# Changing a minibinder against an archaeal DUF4242 protein

The surface this binder covered was made of two helical stretches and their neighbouring loops, with exposed hydrophobic side chains bordered by charged ones. It belongs to a DUF4242 domain-containing protein from a Candidatus Bathyarchaeota archaeon, and the sequence used may be a single domain of that protein. The complexes described here were modeled, so every structure and binding outcome is a prediction and none is a measurement.

Target sequence: MPRYLVNSAILESGQNPKTCAEGAAKMLSHGKIKDIEAKACYCCTGENRVAFLIDGPSQDAVLEIVQEQLDIPVASIMEAEEVMQPQEAS

Starting binder, an 84-residue miniprotein: SKDRYFIFNLIPKAEGEKPLLIRIRIDENGKRYLSLVRLGSEEPEEITFSEAYKIVAEIPEIDIEFYDLSEEEADEIVEKFMKQ

Co-folded model of the target and the binder:
Amino acid sequence: MPRYLVNSAILESGQNPKTCAEGAAKMLSHGKIKDIEAKACYCCTGENRVAFLIDGPSQDAVLEIVQEQLDIPVASIMEAEEVMQPQEAS
Amino acid sequence: SKDRYFIFNLIPKAEGEKPLLIRIRIDENGKRYLSLVRLGSEEPEEITFSEAYKIVAEIPEIDIEFYDLSEEEADEIVEKFMKQ
């Protein structure tokens, strides 16, 4: 399944970035959304942004969930391939 | 109809905690309207995405079900939930 690195634009100033990141991560990880599986979510320190590592069937499907359904503005999305996980390399 | 409806059913794992629904309606212009529906309530409570994320973040262990529905299906689920 393709993997996507998704970076948000700066969130609205009224949003708390830590609670937004945690809530969004739970919704992306626990919602059993068809064919979408969040692998990681980050609250970007010093900025009001979130980032996701998401497995999904297509870029359009991932954008649909994150941007349209969760109202998280997306600044960039790119398909990515994981080269090596540090803990598995050891 | 060009409105789109999504429901997140928030099911806390902690004993004694009751489920919640978040309904999202997206109108034809892309504007989003969120409602929180509490079990047995008489009407949905209007909320923001910031409030929704806070509610979800504050439930430490949670199962979430997601539905992409027609208006009729979404209304039926909300009505059924409120009657409990």

In the starting model, the binder's first helix, carrying Phe49, Tyr53, Val56 and Ala57, lay against the target's Thr19 to Met27 stretch and its Leu70 and Asp71. From the binder's strands, Phe8 and Ile64 met target Met27, Phe6 met Gln69, and Phe66 met Ile33. Binder Arg4 formed a salt bridge with target Glu64, as binder Arg32 did with Glu68 and Asp71.

A script chose the changes, all in the binder. Each trial was built on and compared with the best design so far, called the template.

Trial 1. With p.Pro60Tyr/p.Glu65Leu, the design was predicted to bind worse. Binder Pro60, in a loop, had only grazed target Lys26, and Glu65, on the fourth strand, had no lasting contact with the target. The variant could not be placed reliably, and such sparse contacts do not explain why. Losing the proline may have loosened the loop, but neither change was tested alone.

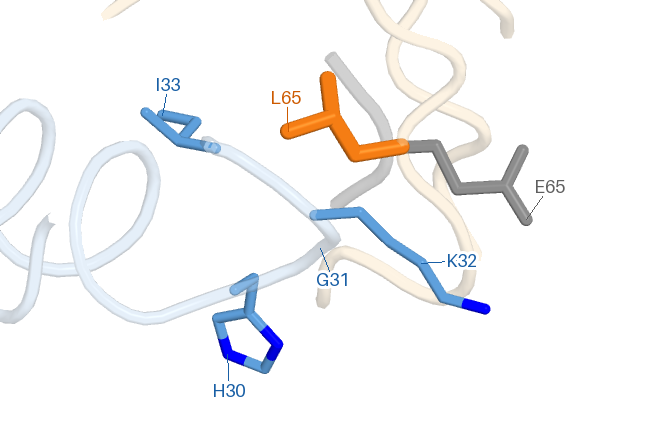
The p.Glu65Leu change near target His30, Gly31, Lys32 and Ile33, with the old side chain in gray, the new one in orange and target residues in blue. In every panel, a dashed line is a polar contact in that particular model; the text goes by what most predictions agree on, which may be fewer bonds.

Trial 2. Computed binding went down with p.Val56Tyr/p.Ala57Leu. In the binder's first helix, Val56 had rested against target Gly23, Lys26 and Met27, and Ala57 against Thr19 and Glu22. Both had hydrogen-bonded to Lys26 through their backbones. No dependable complex emerged, perhaps because larger side chains did not fit where the two helices came close.

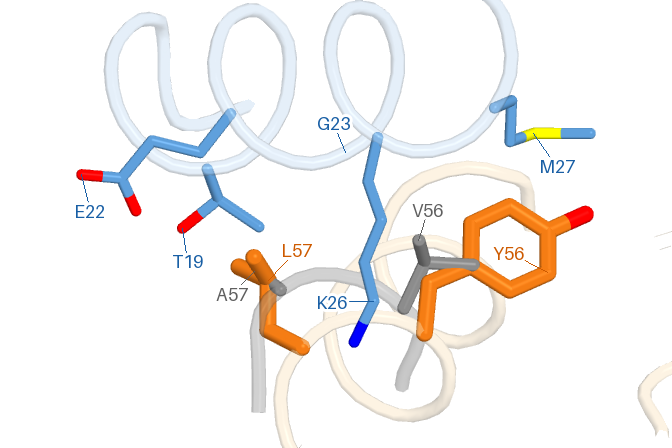
The p.Val56Tyr/p.Ala57Leu changes with target Thr19, Glu22, Gly23, Lys26 and Met27.

Trial 3. The change p.Ile26Leu was predicted to be harmless, though it brought no gain. This second-strand position only brushed target Glu68, before and after. Exchanging similar hydrophobic residues at the edge of the interface apparently mattered little, and the template stayed as it was.

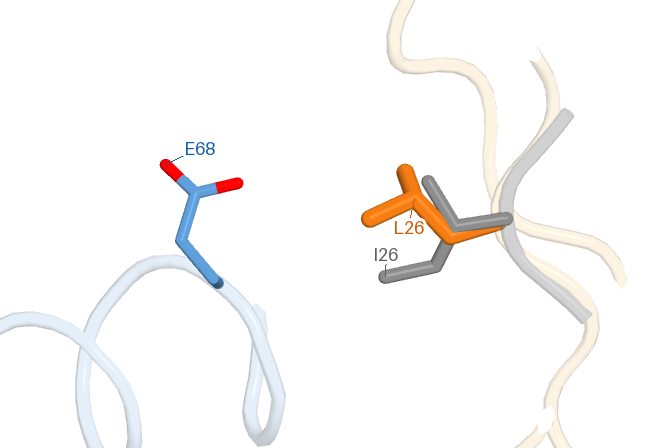
The p.Ile26Leu change beside target Glu68.

Trial 4. The p.Phe6Tyr/p.Ile62Met variant ranked about level with the template and was not kept. On the first strand, Tyr6 preserved the contact with target Gln69 and added a hydrogen bond to it. Met62, like the isoleucine before it, skimmed target Lys26 and His30. Meanwhile binder Ile64 lost touch with target Lys26 and Met27, so gains and losses may have cancelled.

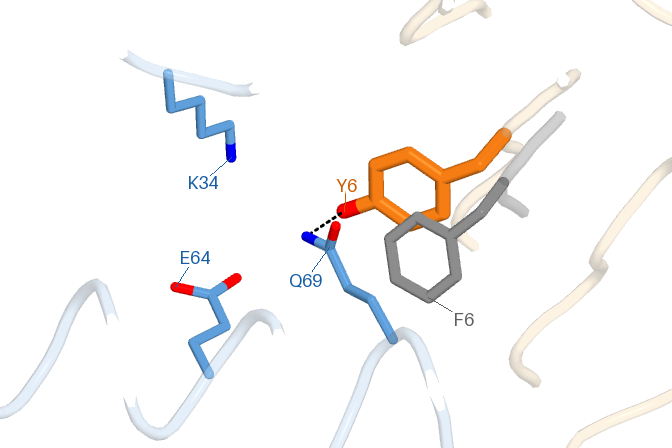
The p.Phe6Tyr change with target Lys34, Glu64 and Gln69.

Trial 5. The predicted effect of p.Phe49Asn/p.Ala57Gln was negative. Binder Phe49 had covered target Leu70 and Asp71, while Ala57 had sat close against Thr19 and Glu22. The modeling left the variant's position uncertain. Asparagine offers a leucine little hydrophobic surface, and glutamine needs more room than alanine, so either change could have been responsible.

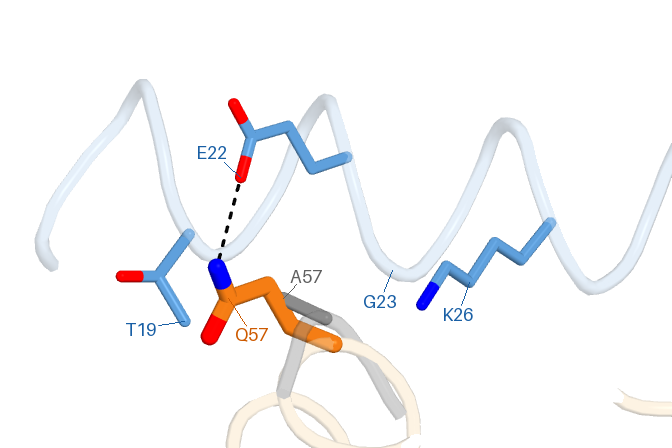
The p.Ala57Gln change with target Thr19, Glu22, Gly23 and Lys26.

Trial 6. On its own, p.Tyr53Asp ranked worse. The tyrosine ring, on the binder's first helix, had lain over target Cys20, Gly23, Ala24 and Met27, with a hydrogen bond to the backbone of Leu70. Aspartate gave no trustworthy arrangement of the two proteins. A short, charged side chain would probably leave this nonpolar patch poorly covered and be costly to bury.

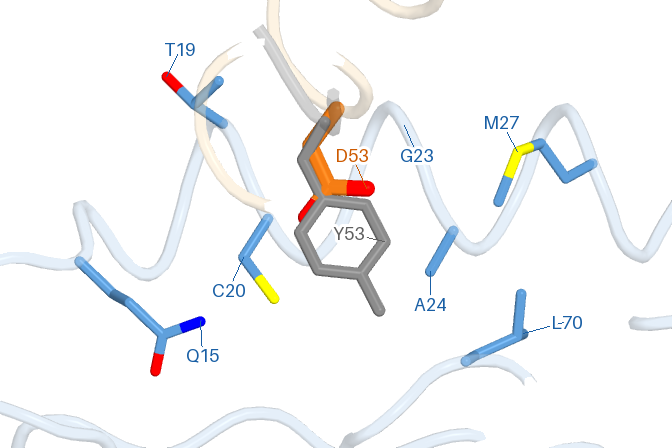
The p.Tyr53Asp change with target Gln15, Thr19, Cys20, Gly23, Ala24, Met27 and Leu70.

Trial 7. The design carrying p.Tyr53Phe was predicted to bind far better and became the template. Phenylalanine kept the ring's contacts with target Cys20, Gly23, Ala24 and Met27. It gave up the hydrogen bond to the Leu70 backbone and instead nestled against Leu70 and Ile72. Taken with the aspartate result, this suggested a hydrophobic pocket in which even a hydrogen-bonded hydroxyl cost more than it returned.

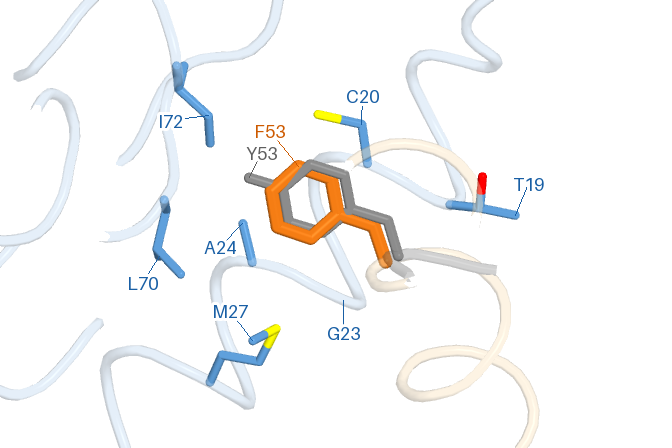
The p.Tyr53Phe change with target Thr19, Cys20, Gly23, Ala24, Met27, Leu70 and Ile72.

Trial 8. After p.Arg32Gln, computed binding fell sharply. From the third strand, binder Arg32 had formed salt bridges with target Glu68 and Asp71 and hydrogen bonds to the backbones of Gln67 and Glu68. Glutamine retained the Glu68 backbone bond and still touched Asp71, but being neutral it could form no salt bridge, the likeliest cause of the drop. Binder Phe8 gained contact with target Ile33, while binder Arg4 ended up near the similarly charged target Lys34.

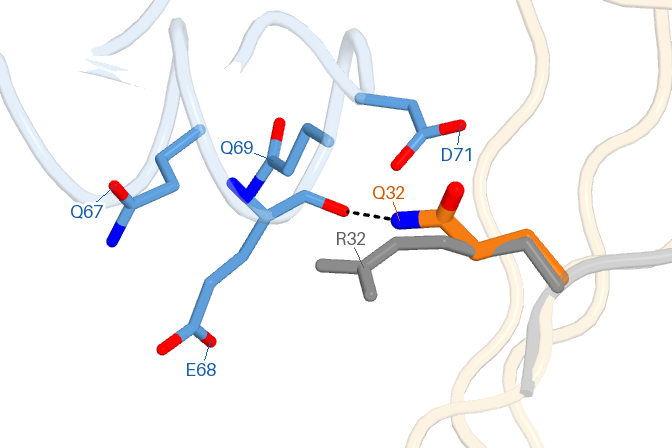
The p.Arg32Gln change with target Gln67, Glu68, Gln69 and Asp71.

Trial 9. The pair p.Phe6Val/p.Arg32Tyr ranked far worse. The binder shifted on the target, and Tyr32 lay against target Ile33 and Lys34, hydrogen-bonded to the Lys34 backbone and no longer engaging the acidic patch. Val6 did not maintain the old contact with target Gln69. Binder Phe8 and Phe49 both left target Leu70 and touched Ile33, and Arg4 lost its salt bridge to target Glu64. The new contacts seemed a poor trade, though the damage could not be divided between the changes.

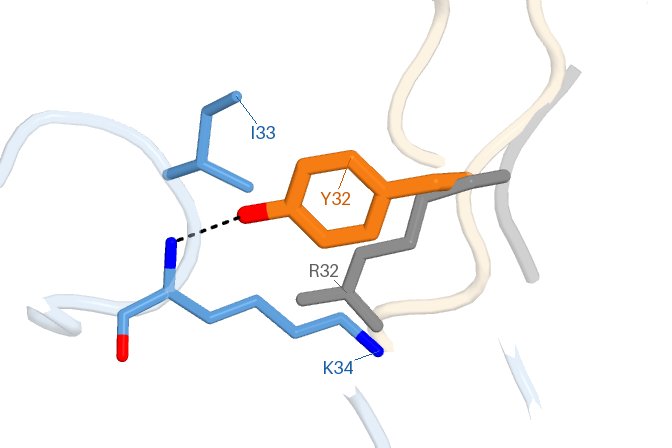
The p.Arg32Tyr change with target Ile33 and Lys34, with the old binder laid onto the new pose.

Trial 10. Together, p.Arg32Pro/p.Tyr67His were predicted to be very harmful. The model no longer settled on a convincing complex. Proline removed the charge that had faced target Glu68 and Asp71, and it also fits poorly in most strands. Binder Tyr67, on the fourth strand, had made no consistent target contact, so position 32 was the stronger suspect, although the histidine could have affected the fold.

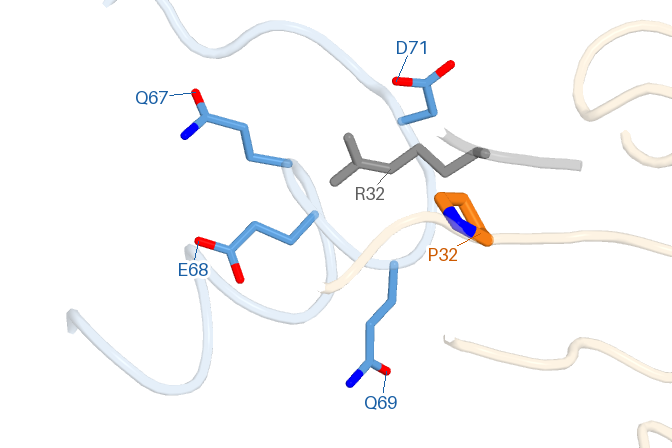
The p.Arg32Pro change with target Gln67, Glu68, Gln69 and Asp71.

Trial 11. With p.Ile64Ala, the binder was predicted to bind worse. The fourth-strand isoleucine had reached target Lys26, Met27 and His30, whereas alanine touched only Met27. The backbone hydrogen bond from binder Val56 to target Lys26 also disappeared. A methyl group was probably too small to fill this part of the interface.

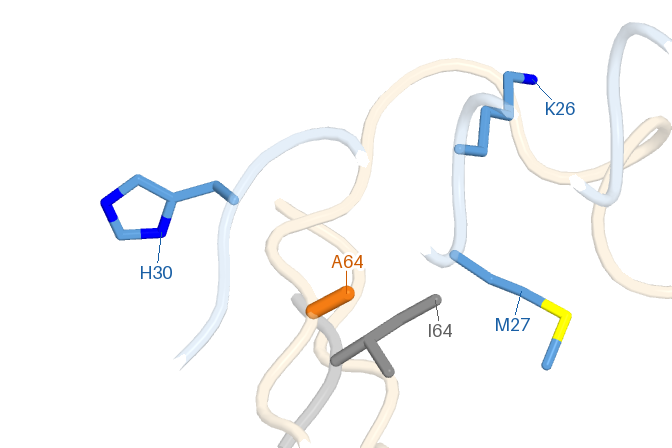
The p.Ile64Ala change with target Lys26, Met27 and His30.

Trial 12. Computed binding dropped steeply for p.Phe8His/p.Val56Ile. In the template, first-strand Phe8 had leaned on target Met27 and Leu70, and Val56 had fitted against Gly23, Lys26 and Met27. The variant had no reliable placement. Histidine put a more polar ring beside hydrophobic residues and isoleucine added bulk to a close contact, but this trial could not separate their effects.

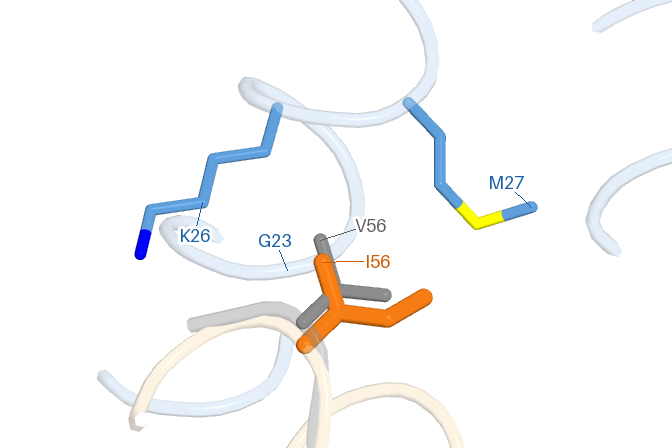
The p.Val56Ile change with target Gly23, Lys26 and Met27.

Trial 13. The p.Phe8Ile/p.Ile24His design ranked worse. Ile8 had no persistent contact with the target, leaving Met27 and Leu70 without the ring. On the second strand, His24 lay against target Gln69 and hydrogen-bonded to its backbone, where isoleucine had made only glancing contact. Binder Ile64 moved from target Lys26 and His30 to Gly31, and binder Phe66 from Gln69 to Leu70. The lost aromatic contact may have outweighed the new hydrogen bond.

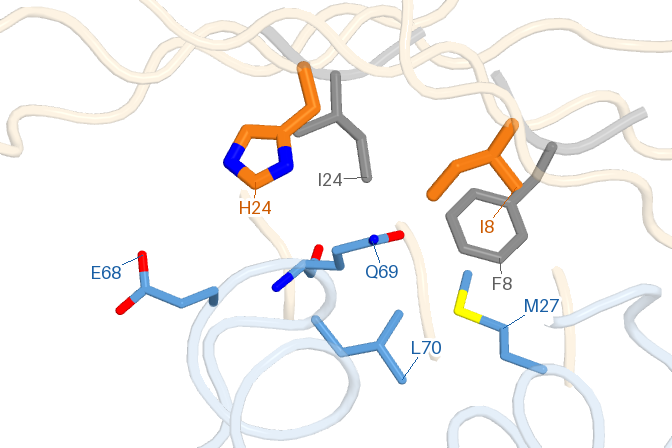
The p.Phe8Ile/p.Ile24His changes with target Met27, Glu68, Gln69 and Leu70.

Trial 14. Tested alone, p.Val56Ile had a strongly negative predicted effect. Isoleucine kept the contacts with target Gly23, Lys26 and Met27, along with the backbone hydrogen bond. The losses were elsewhere: binder Phe8 parted from target Leu70, and binder Phe66 from Gln69. One extra carbon may have wedged the surfaces apart. This change was thus enough for a large predicted loss without the histidine of trial 12.

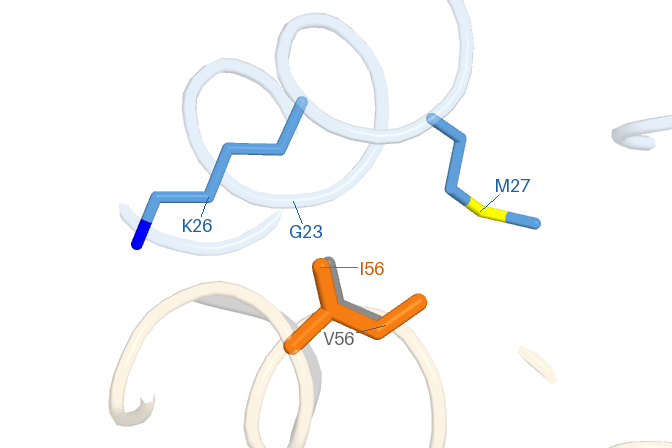
The p.Val56Ile change on its own, with target Gly23, Lys26 and Met27.

Trial 15. The combination p.Phe53Tyr/p.Ile62Gln was predicted to bind far worse. It returned a hydroxyl to the ring that sat beside target Leu70 and Ile72, and made position 62 polar at the margin near target Lys26 and His30. The direction agreed with trial 7. However, this variant could not be docked with any certainty, whereas the starting design with Tyr53 could, so Gln62 may have contributed.

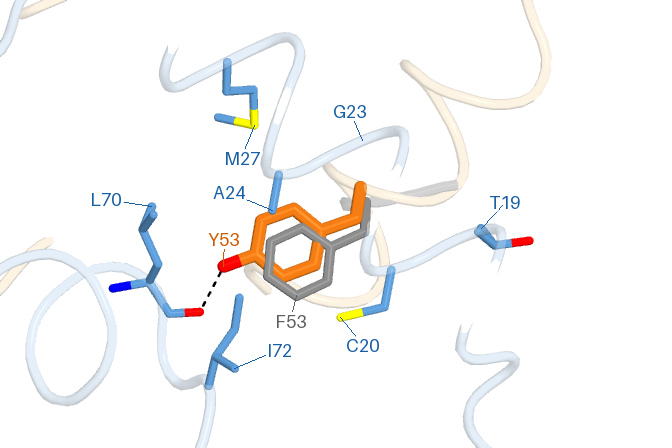
The p.Phe53Tyr change with target Thr19, Cys20, Gly23, Ala24, Met27, Leu70 and Ile72.

Trial 16. Computed binding went up with p.Arg32Lys/p.Phe66His, and this design became the template. Binder Lys32 kept the hydrogen bonds to the target's Gln67 and Glu68 backbones and the salt bridge with Asp71, though not the one with Glu68. On the fourth strand, Phe66 had touched target Gly31, Ile33 and Gln69; His66 stayed against Ile33 and hydrogen-bonded to Gln69. Binder Ile22 gained contact with target Met27, while Ile64 lost Lys26 and His30, and Val56 lost its hydrogen bond to Lys26. Keeping the charge while adding a polar partner for Gln69 plausibly helped, but neither change could be credited alone.

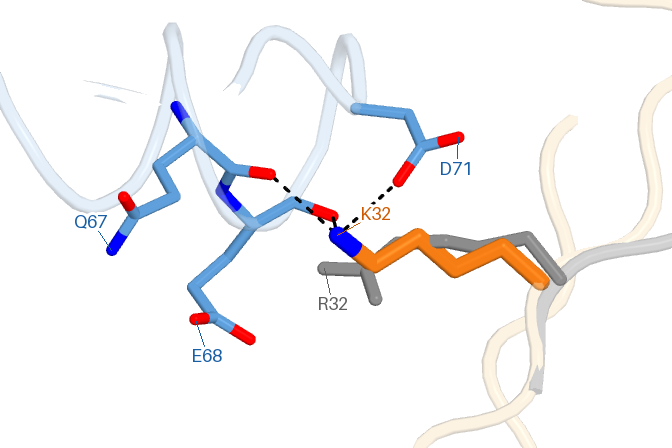
The p.Arg32Lys change with target Gln67, Glu68 and Asp71.

The best design overall was that of trial 16, carrying p.Arg32Lys/p.Tyr53Phe/p.Phe66His. It was predicted to bind far better than the starting design, and its interface was modeled with confidence.

Final binder: SKDRYFIFNLIPKAEGEKPLLIRIRIDENGKKYLSLVRLGSEEPEEITFSEAFKIVAEIPEIDIEHYDLSEEEADEIVEKFMKQ

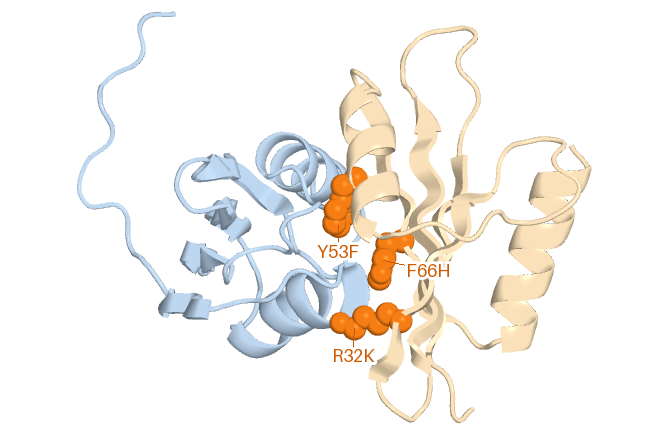
The whole final complex, with the target in pale blue, the binder in pale orange and the side chains that differ from the start as orange spheres.

For this target, the predictions favored a hydrophobic center with charged and polar partners around it. The clearest gain was phenylalanine at binder position 53, among target Cys20, Gly23, Ala24, Met27, Leu70 and Ile72. Around it, they favored Val56 against the target helix and a side chain larger than alanine at 64, near target Met27. Keeping Phe8 and Phe49 against target Leu70, and a small Ala57, also looked preferable, though those positions were changed only in pairs.

At the rim, the predictions favored a long, positive side chain at binder position 32, facing target Glu68 and Asp71. Lysine there with His66 beside target Gln69 was the best combination tried. The final model also paired binder Arg4 with target Glu64 and binder Asp68 with target Lys34, though neither position was varied. The changes to avoid, by these predictions, were a hydroxyl or negative charge at 53, extra bulk at 56, trimming 64 to alanine, and removing the positive charge at 32.